# An antibody Fv against an enterobacterial fimbrial protein

Fimbriae are hair-like surface fibres that many bacteria use to attach to host cells. The target is a fimbrial protein from Enterobacteriaceae, and the binder is an antibody Fv, a paired heavy-chain and light-chain variable domain. The site poses a mixed chemical problem. Strands offer small hydroxyl side chains, a valine and a histidine, with acidic side chains scattered among them. Beside them runs a loop with aliphatic residues and exposed backbone. A binder has to answer charge, polarity and greasy surface within one footprint.

Every effect described here rests on how a structure prediction model scores the interface; the structures are computed too, and nothing has been measured. Residues are numbered sequentially along each chain shown.

Target sequence: MAREKSFIINLQDCGTDVSTVDVTFSGTPDGVQSEMLSIESGMDAASGLAIAILDDAKILIPLNQASKDYSLHSGKVPLTFYAQLRPVNSDVQSGKVNASATFVLHYD

Starting design: VH: EVQLQQSGAELVKPGASVKLSCTASGFSITDYPMHWVKQRPEQGLEWIGRIIARLGSIRYDPKFQGKATITADTSSNSAYLQVSSLTSEDTAVYYCARRDERGAQLRYWGQGTSVTVSS VL: DIQMTQTTSSLSASLGDRVTISCRASQDVIFFLNWYQQKPDGTVKLLIYYISRLHSGVPSRFSGSGSGTDYSLTISNLEQEDVATYFCQQTMNLPYTFGGGTKLEIK

Predicted structure:
Amino acid sequence: MAREKSFIINLQDCGTDVSTVDVTFSGTPDGVQSEMLSIESGMDAASGLAIAILDDAKILIPLNQASKDYSLHSGKVPLTFYAQLRPVNSDVQSGKVNASATFVLHYD
Amino acid sequence: EVQLQQSGAELVKPGASVKLSCTASGFSITDYPMHWVKQRPEQGLEWIGRIIARLGSIRYDPKFQGKATITADTSSNSAYLQVSSLTSEDTAVYYCARRDERGAQLRYWGQGTSVTVSS
Amino acid sequence: DIQMTQTTSSLSASLGDRVTISCRASQDVIFFLNWYQQKPDGTVKLLIYYISRLHSGVPSRFSGSGSGTDYSLTISNLEQEDVATYFCQQTMNLPYTFGGGTKLEIK
């Protein structure tokens, strides 16, 4: 069973001169599934897994590519994402799951 | 299949206005921003502006503010570019384009409409 | 506004050559840098986005590179169908400006 965690990037009123935003997640890709984020190696680390970053409709946002556009409005604009563990080979070992990514917001 | 079909060539007099059309098929213009690009003879590409029809959001390069007017008609699935107070500087090919599903790169282009301003 | 400069307006090369076209931005554009091909008949196509990502259906002999303010499009093993004008474009900030273009001819 794949584990999944949600996370939110909260935008506050960004002014009135922008209409949409998208996000690009950057990080080390998995060696086989390059659209997914690699898990850090280590003695206690899980293996055979990678992290899929999903939009609010649970559609994959490929690493190093833009998400769909999100409309902006006054007040808070919460952008909801999911990080989902997925097998990338048949030899899955449980363990610690640590990963990091940066993100860039692009306003239009 | 996504396609952008532009209206035919225009020969127009200085001081007049022209309105160019770009009709989309394979997608709804309410779902993707539509862009306009100008190319003068033997010159490069100039970004004019874009419309996000769903939001009523229109942005122009400042040098085209007041010269160009971008509109959309969702019932005909078409975007329009009006160029007013025509001078010889407005003689160009005008392209419409649609951005990619992911990111602002212009993935689909119309065939271009030639506008010639001649006295 | 971000200005995009392609200092080489015209370039001649032979079939099979490796050709590099340069583009300079007036400020860092992070990864919001695209390349377009305009054929002699006026047809414009996206080649590369996000500096180095090949658009679907673009031959692998095309590649992009660069960072900060300096970017390049490289064509390896030049073919007759590559006769075109090549434009860079930044999409970091509105207005989404283009470079002046580099016309590639085969001698």

## Asp108, the loop backbone and His106

Given tyrosine in place of heavy-chain Arg50 and histidine in place of light-chain Tyr96, the model would expect binding that is greatly diminished. In the starting design, Arg50 in CDR-H2 forms a salt bridge with target Asp108, and Tyr96 in CDR-L3 hydrogen-bonds to the same aspartate. The mutant yields no pose reliable enough to show what replaces these contacts. Tyrosine has no positive charge to offer Asp108, which may matter, but the two replacements are not separated. The starting design remains the best design so far.

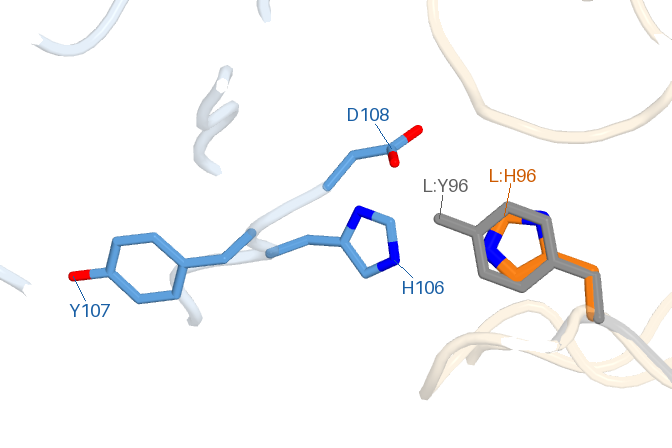
Histidine in place of light-chain Tyr96, laid onto the earlier design's pose, near target His106, Tyr107 and Asp108; the old side chain is gray, the new one orange and the target's residues blue. These views use one predicted model apiece and draw its polar contacts as dashes; the text goes by what most predictions agree on, which may be fewer bonds.

With lysine in place of heavy-chain Arg102 and methionine in place of light-chain Tyr96, binding is predicted to weaken severely. Arg102, in CDR-H3, hydrogen-bonds to the target backbone at Leu60 and Ala66 and packs against Pro62 and Ala66. Tyr96 again gives up its hydrogen bond to Asp108. The new contacts cannot be read with confidence. Lysine keeps the charge of arginine but has fewer hydrogen-bonding groups, a plausible handicap against loop backbone. Either replacement could be responsible, and neither is kept.

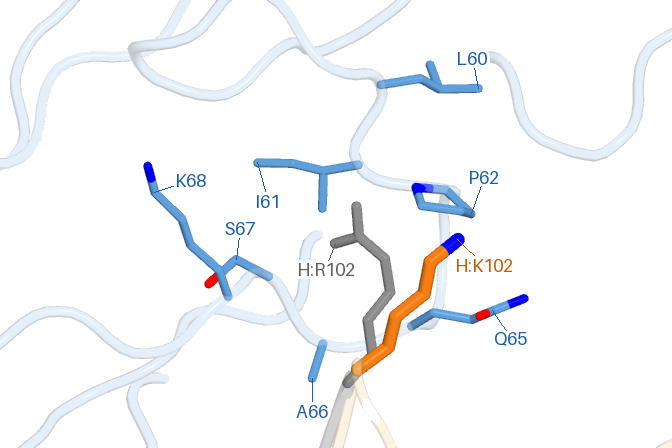
Lysine in place of heavy-chain Arg102, laid onto the earlier design's pose, near target Leu60, Ile61, Pro62, Gln65, Ala66, Ser67 and Lys68.

Judged against the best design so far, histidine in place of heavy-chain Ala104 and glutamine in place of light-chain Phe32 confer much weaker predicted binding to the target. Ala104, in CDR-H3, makes only light contact with target His106, while Phe32, in CDR-L1, packs against Val104 and His106. The mutant's own interface is too uncertain to describe. Glutamine lacks the aromatic ring that Phe32 lays on this patch, which may contribute, though the change at Ala104 is a possible cause too. The best design so far is unchanged.

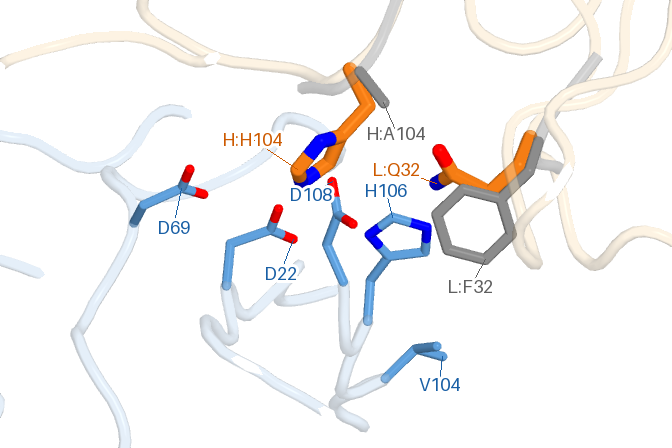
Histidine in place of heavy-chain Ala104 and glutamine in place of light-chain Phe32, laid onto the earlier design's pose, near target Asp22, Asp69, Val104, His106 and Asp108.

## Asp69, Ser71 and the light-chain face

Given tyrosine in place of heavy-chain Arg54 and lysine in place of heavy-chain Arg99, the model would expect binding that is improved. Arg54, in CDR-H2, starts with a hydrogen bond to target Ser71; Tyr54 has only slight contact with Thr20, Asp69 and Ser71. In CDR-H3, Lys99 keeps the salt bridge that Arg99 makes with Asp69. The listed contacts do not explain the gain, nor show which replacement brings it. Both are carried forward in the new best design so far.

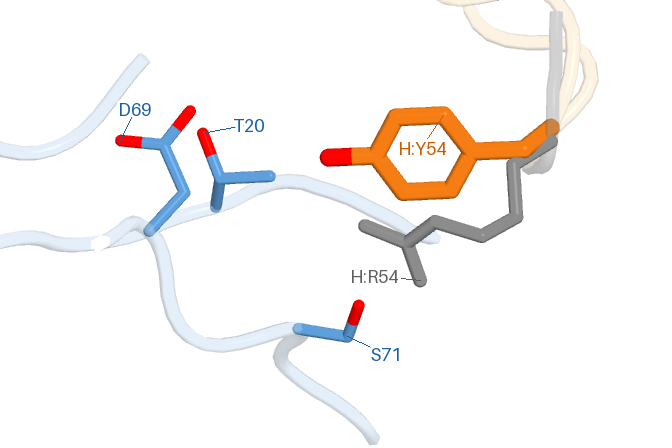
Tyrosine in place of heavy-chain Arg54, near target Thr20, Asp69 and Ser71.

With tryptophan in place of heavy-chain Ser57 and phenylalanine in place of light-chain Tyr50, binding is predicted to fall sharply. In the best design so far, Ser57 in CDR-H2 has no steady contact with the target, and Trp57 finds none either. Phe50, in CDR-L2, still packs against Thr24, Asn64 and Gln65 and adds Ala66, but without a hydroxyl it loses the hydrogen bond to Thr24, perhaps part of the cost. Elsewhere, Arg50 gains a hydrogen bond to the backbone of Asp108, while Leu55 stops packing on Ser19 and Arg102 loses its bond to the backbone of Ala66. The pair is discarded.

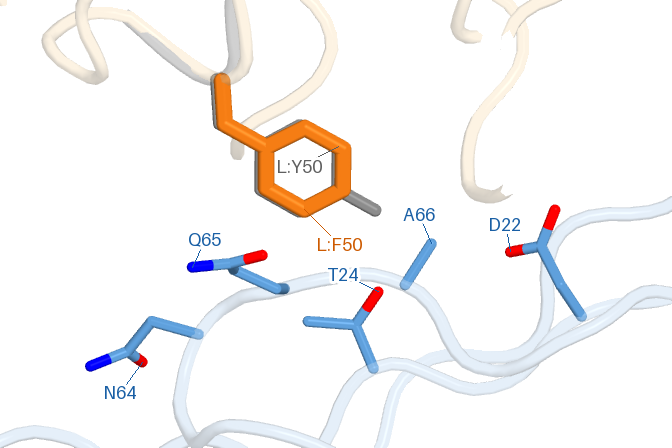
Phenylalanine in place of light-chain Tyr50, near target Asp22, Thr24, Asn64, Gln65 and Ala66.

Judged against the best design so far, aspartate in place of light-chain Phe32 and serine in place of light-chain Arg53 confer much weaker predicted binding to the target. Asp32 no longer packs on Val104 and only grazes His106. Arg53, in CDR-L2, packs against Gln65, where Ser53 makes slight contact. New hydrogen bonds from Arg50 and Ser57 to the backbone of Asp108 and Val18, and packing of light-chain Phe31 on Ser26, do not make up the difference. Arg102 also loses its bond to the Ala66 backbone, and Tyr50 its packing on Thr24. Both new side chains are smaller, so lost packing is a likely factor. Neither is retained.

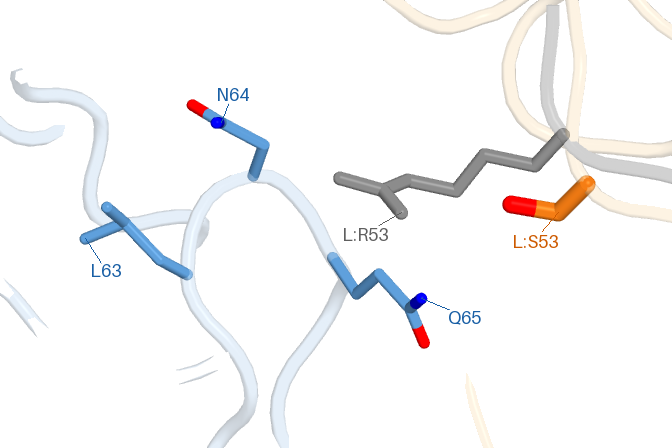
Serine in place of light-chain Arg53, near target Leu63, Asn64 and Gln65.

Given isoleucine in place of light-chain Phe32 and glutamate in place of light-chain Met92, the model would expect binding that is greatly diminished. Phe32 packs on Val104 and His106, and Met92, in CDR-L3, touches His106 lightly. No trustworthy arrangement emerges for the mutant. Isoleucine is hydrophobic but not aromatic, so the ring itself may be what counts at position 32; the new acidic side chain at position 92 leaves that unproven. The best design so far stands.

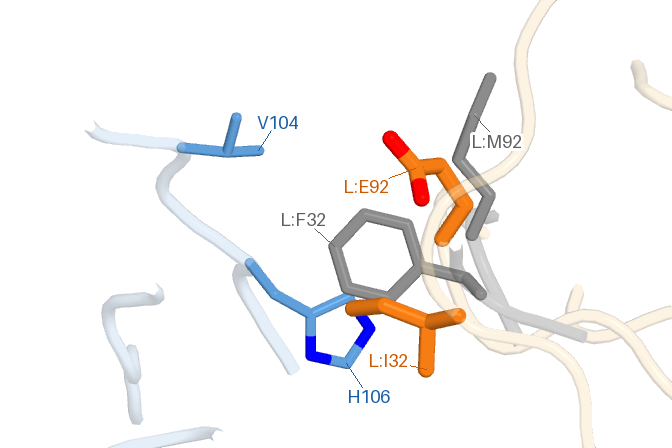
Isoleucine in place of light-chain Phe32 and glutamate in place of light-chain Met92, near target Val104 and His106.

## CDR-H2, CDR-H3 and their light-chain partners

With phenylalanine in place of heavy-chain Ser57 and threonine in place of heavy-chain Ala104, binding is predicted to weaken severely. Before the change, Ser57 has no steady target contact and Ala104 only brushes His106, so little direct contact is at stake. The model does not settle on a clear interface for the mutant. Both new side chains are larger, and crowding is one possible reason, but the contacts cannot confirm it. Both replacements are dropped.

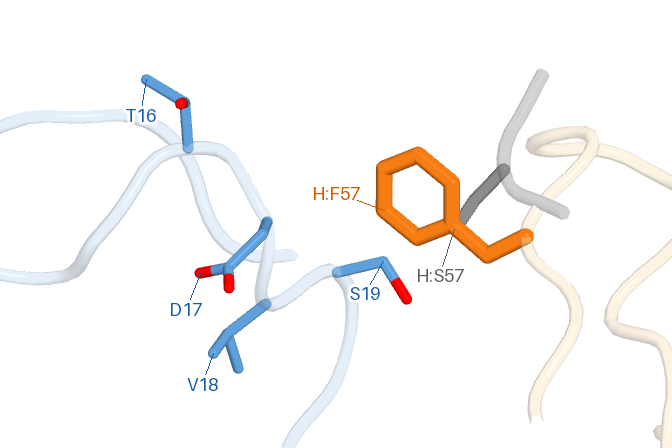
Phenylalanine in place of heavy-chain Ser57, near target Thr16, Asp17, Val18 and Ser19.

Judged against the best design so far, methionine in place of heavy-chain Gly103 and lysine in place of light-chain Arg53 confer much weaker predicted binding to the target. Gly103, in CDR-H3, lies lightly against Asp22, Ala66 and Ser67, and Arg53 packs on Gln65. What the new residues do is unclear from the model. Methionine puts a long side chain where glycine has none, which may crowd the site, but the replacements are not tested apart. The earlier design is kept.

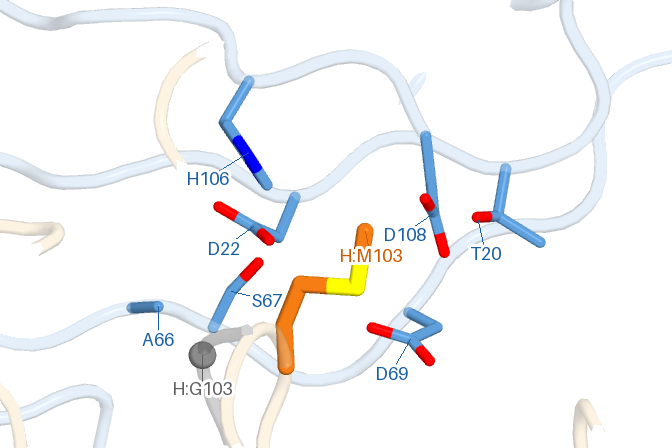
Methionine in place of heavy-chain Gly103, near target Thr20, Asp22, Ala66, Ser67, Asp69, His106 and Asp108.

Given glutamate in place of heavy-chain Tyr54 and tyrosine in place of light-chain Phe32, the model would expect binding that is essentially unaltered. Glu54 gives up the slight contacts of Tyr54 with Thr20, Asp69 and Ser71. Tyr32 still packs on Val104 and His106, probably because it keeps an aromatic ring, while light-chain Tyr50 stops packing on Thr24. With no clear gain, the mutant is not carried forward.

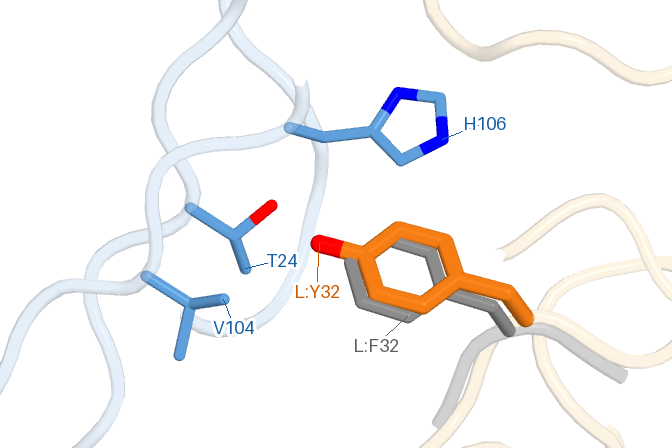
Tyrosine in place of light-chain Phe32, near target Thr24, Val104 and His106.

With lysine in place of heavy-chain Arg102 and threonine in place of heavy-chain Gly103, binding is predicted to drop steeply. In the best design so far, Arg102 hydrogen-bonds to the backbone of Ala66 and packs on Ala66 and Ser67, with Gly103 lightly touching Asp22, Ala66 and Ser67. The mutant's contacts cannot be resolved. Lysine's smaller hydrogen-bonding capacity may again be a drawback, but the neighbouring replacement clouds the inference. Neither change is adopted.

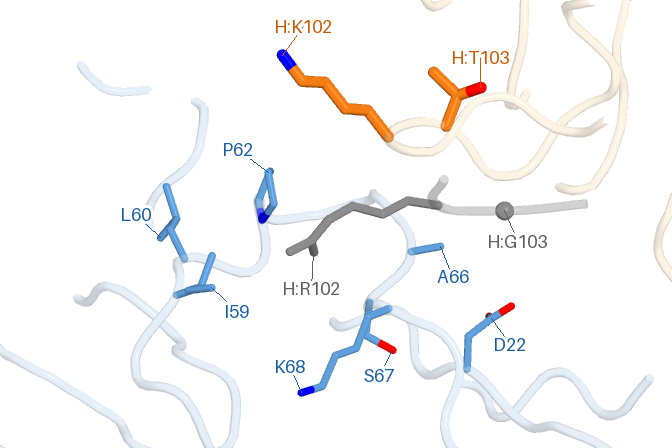
Lysine in place of heavy-chain Arg102 and threonine in place of heavy-chain Gly103, laid onto the earlier design's pose, near target Asp22, Ile59, Leu60, Pro62, Ala66, Ser67 and Lys68.

Judged against the best design so far, arginine in place of heavy-chain Tyr54 and tyrosine in place of light-chain Leu94 confer diminished predicted binding to the target. Arg54 recovers the hydrogen bond to Ser71, and Tyr94, in CDR-L3, hydrogen-bonds to and packs on Asp108, which Leu94 only grazes. Against these gains, Arg102 loses its hydrogen bond to the Ala66 backbone. That loss may count, but the contacts do not fully explain the result. Tyr54 and Leu94 stay.

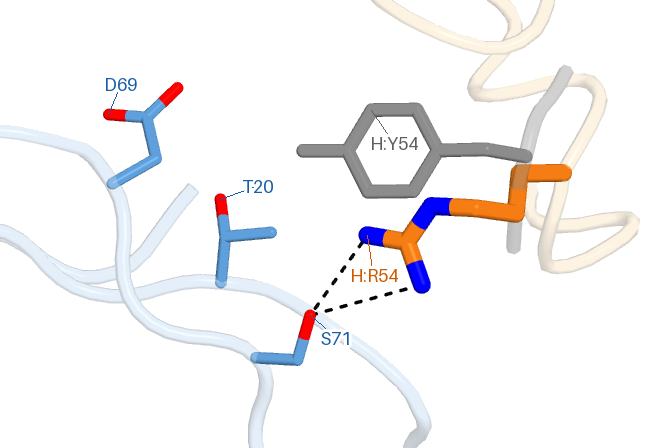
Arginine in place of heavy-chain Tyr54, near target Thr20, Asp69 and Ser71.

Given alanine in place of heavy-chain Gly103 and threonine in place of light-chain Arg53, the model would expect binding that is greatly diminished. Gly103 has its light contacts with Asp22, Ala66 and Ser67, and Arg53 its packing on Gln65; no dependable picture shows what follows them. Threonine is shorter than arginine and may reach Gln65 less well, but the alanine could equally be at fault. The best design so far is unchanged.

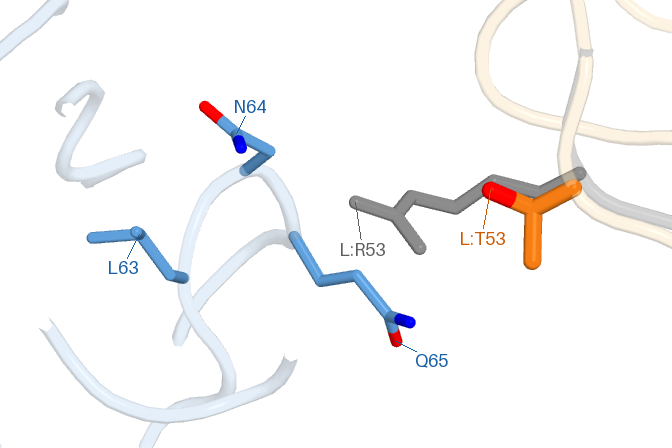
Threonine in place of light-chain Arg53, near target Leu63, Asn64 and Gln65.

## CDR-H1 and its neighbours

With lysine in place of heavy-chain Pro33 and asparagine in place of heavy-chain Ser57, binding is predicted to improve. Pro33, in CDR-H1, has no steady target contact. Lys33 hydrogen-bonds to Thr20, packs on Thr20 and Asp108, and forms salt bridges with Asp69 and Asp108. Asn57, like Ser57, makes no steady contact, while Arg102 gains packing on Pro62. A positive charge near two aspartates is a likely source of the gain, although the replacements arrive together. Both enter the new best design so far.

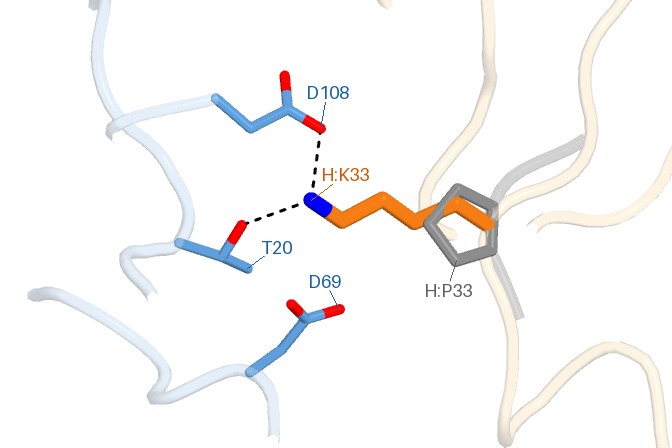
Lysine in place of heavy-chain Pro33, near target Thr20, Asp69 and Asp108.

Judged against the best design so far, isoleucine in place of heavy-chain Lys33 and tryptophan in place of light-chain Phe31 confer much weaker predicted binding to the target. Ile33 only skims Thr20, Asp69 and Asp108, and it has no charge to pair with the aspartates, a probable cost. Trp31, in CDR-L1, keeps the packing of Phe31 on Thr24 and Val104. Leu55 gains packing on Ser71, but Arg102 loses its hydrogen bond to the Leu60 backbone and its packing on Pro62, and Phe32 its packing on Val104. Lys33 and Phe31 remain.

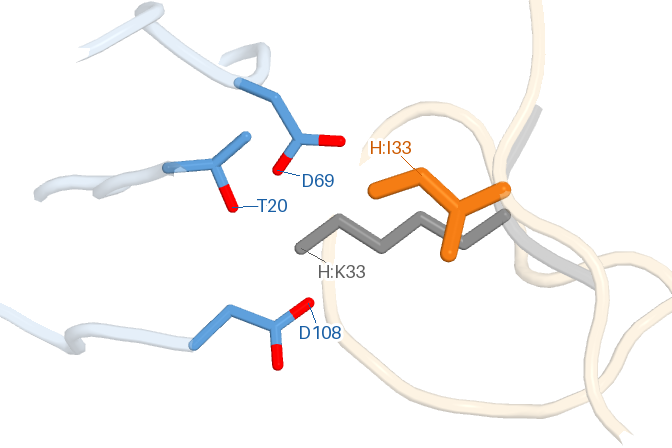
Isoleucine in place of heavy-chain Lys33, near target Thr20, Asp69 and Asp108.

## The final complex

The overall best is the design carrying Lys33, Tyr54, Asn57 and Lys99 in the heavy chain, with the light chain as it began. Its predicted binding is far better than that of the starting design, and its modelled interface is confident.

Final design: VH: EVQLQQSGAELVKPGASVKLSCTASGFSITDYKMHWVKQRPEQGLEWIGRIIAYLGNIRYDPKFQGKATITADTSSNSAYLQVSSLTSEDTAVYYCARKDERGAQLRYWGQGTSVTVSS VL: DIQMTQTTSSLSASLGDRVTISCRASQDVIFFLNWYQQKPDGTVKLLIYYISRLHSGVPSRFSGSGSGTDYSLTISNLEQEDVATYFCQQTMNLPYTFGGGTKLEIK

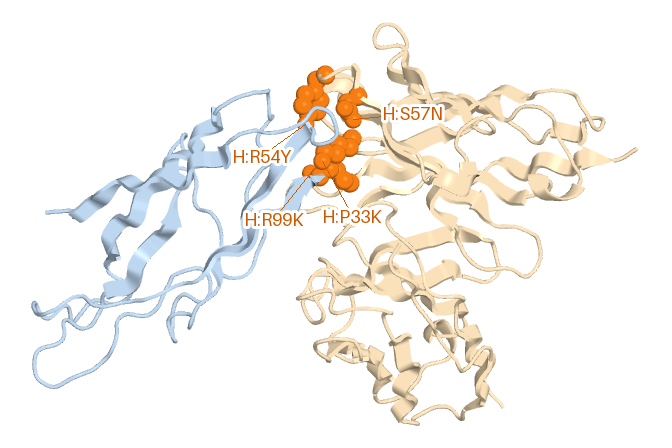
The whole final complex, with the target pale blue, the binder pale orange and the side chains that differ from the start as orange spheres.

## What this target wants from a binder

The predictions favor positive charge facing the target's aspartates. Heavy-chain Lys33 bridges Asp69 and Asp108, Arg50 pairs with Asp108, and position 99 holds Asp69 as lysine. Losing the charge at position 33 or 50 accompanies a large predicted loss, though always alongside a second replacement.

At heavy-chain position 102, arginine is favored for reaching the loop backbone at Leu60 and Ala66; lysine fares badly in both mutants that carry it. Its neighbours look best left small: every replacement tried at Gly103 and Ala104 comes with a steep predicted drop, never in isolation. At position 57, asparagine appears in an improved mutant, whereas phenylalanine and tryptophan appear in poor ones.

On the light chain, position 32 seems to need an aromatic ring against Val104 and His106. Tyrosine is tolerated there, while glutamine, aspartate and isoleucine all coincide with large losses. Tyr50, which pairs packing with a hydrogen bond to Thr24, and Arg53, which packs on Gln65, are also safest kept, as is Tyr96, though none of them is tested alone.

Finally, an added contact is no guarantee. Arginine at heavy-chain position 54 and tyrosine at light-chain position 94 both gain hydrogen bonds, yet their mutant is predicted to bind less well. The predictions favor protecting the charged pairs, the arginine at the loop and the aromatic patch before seeking new contacts at the rim.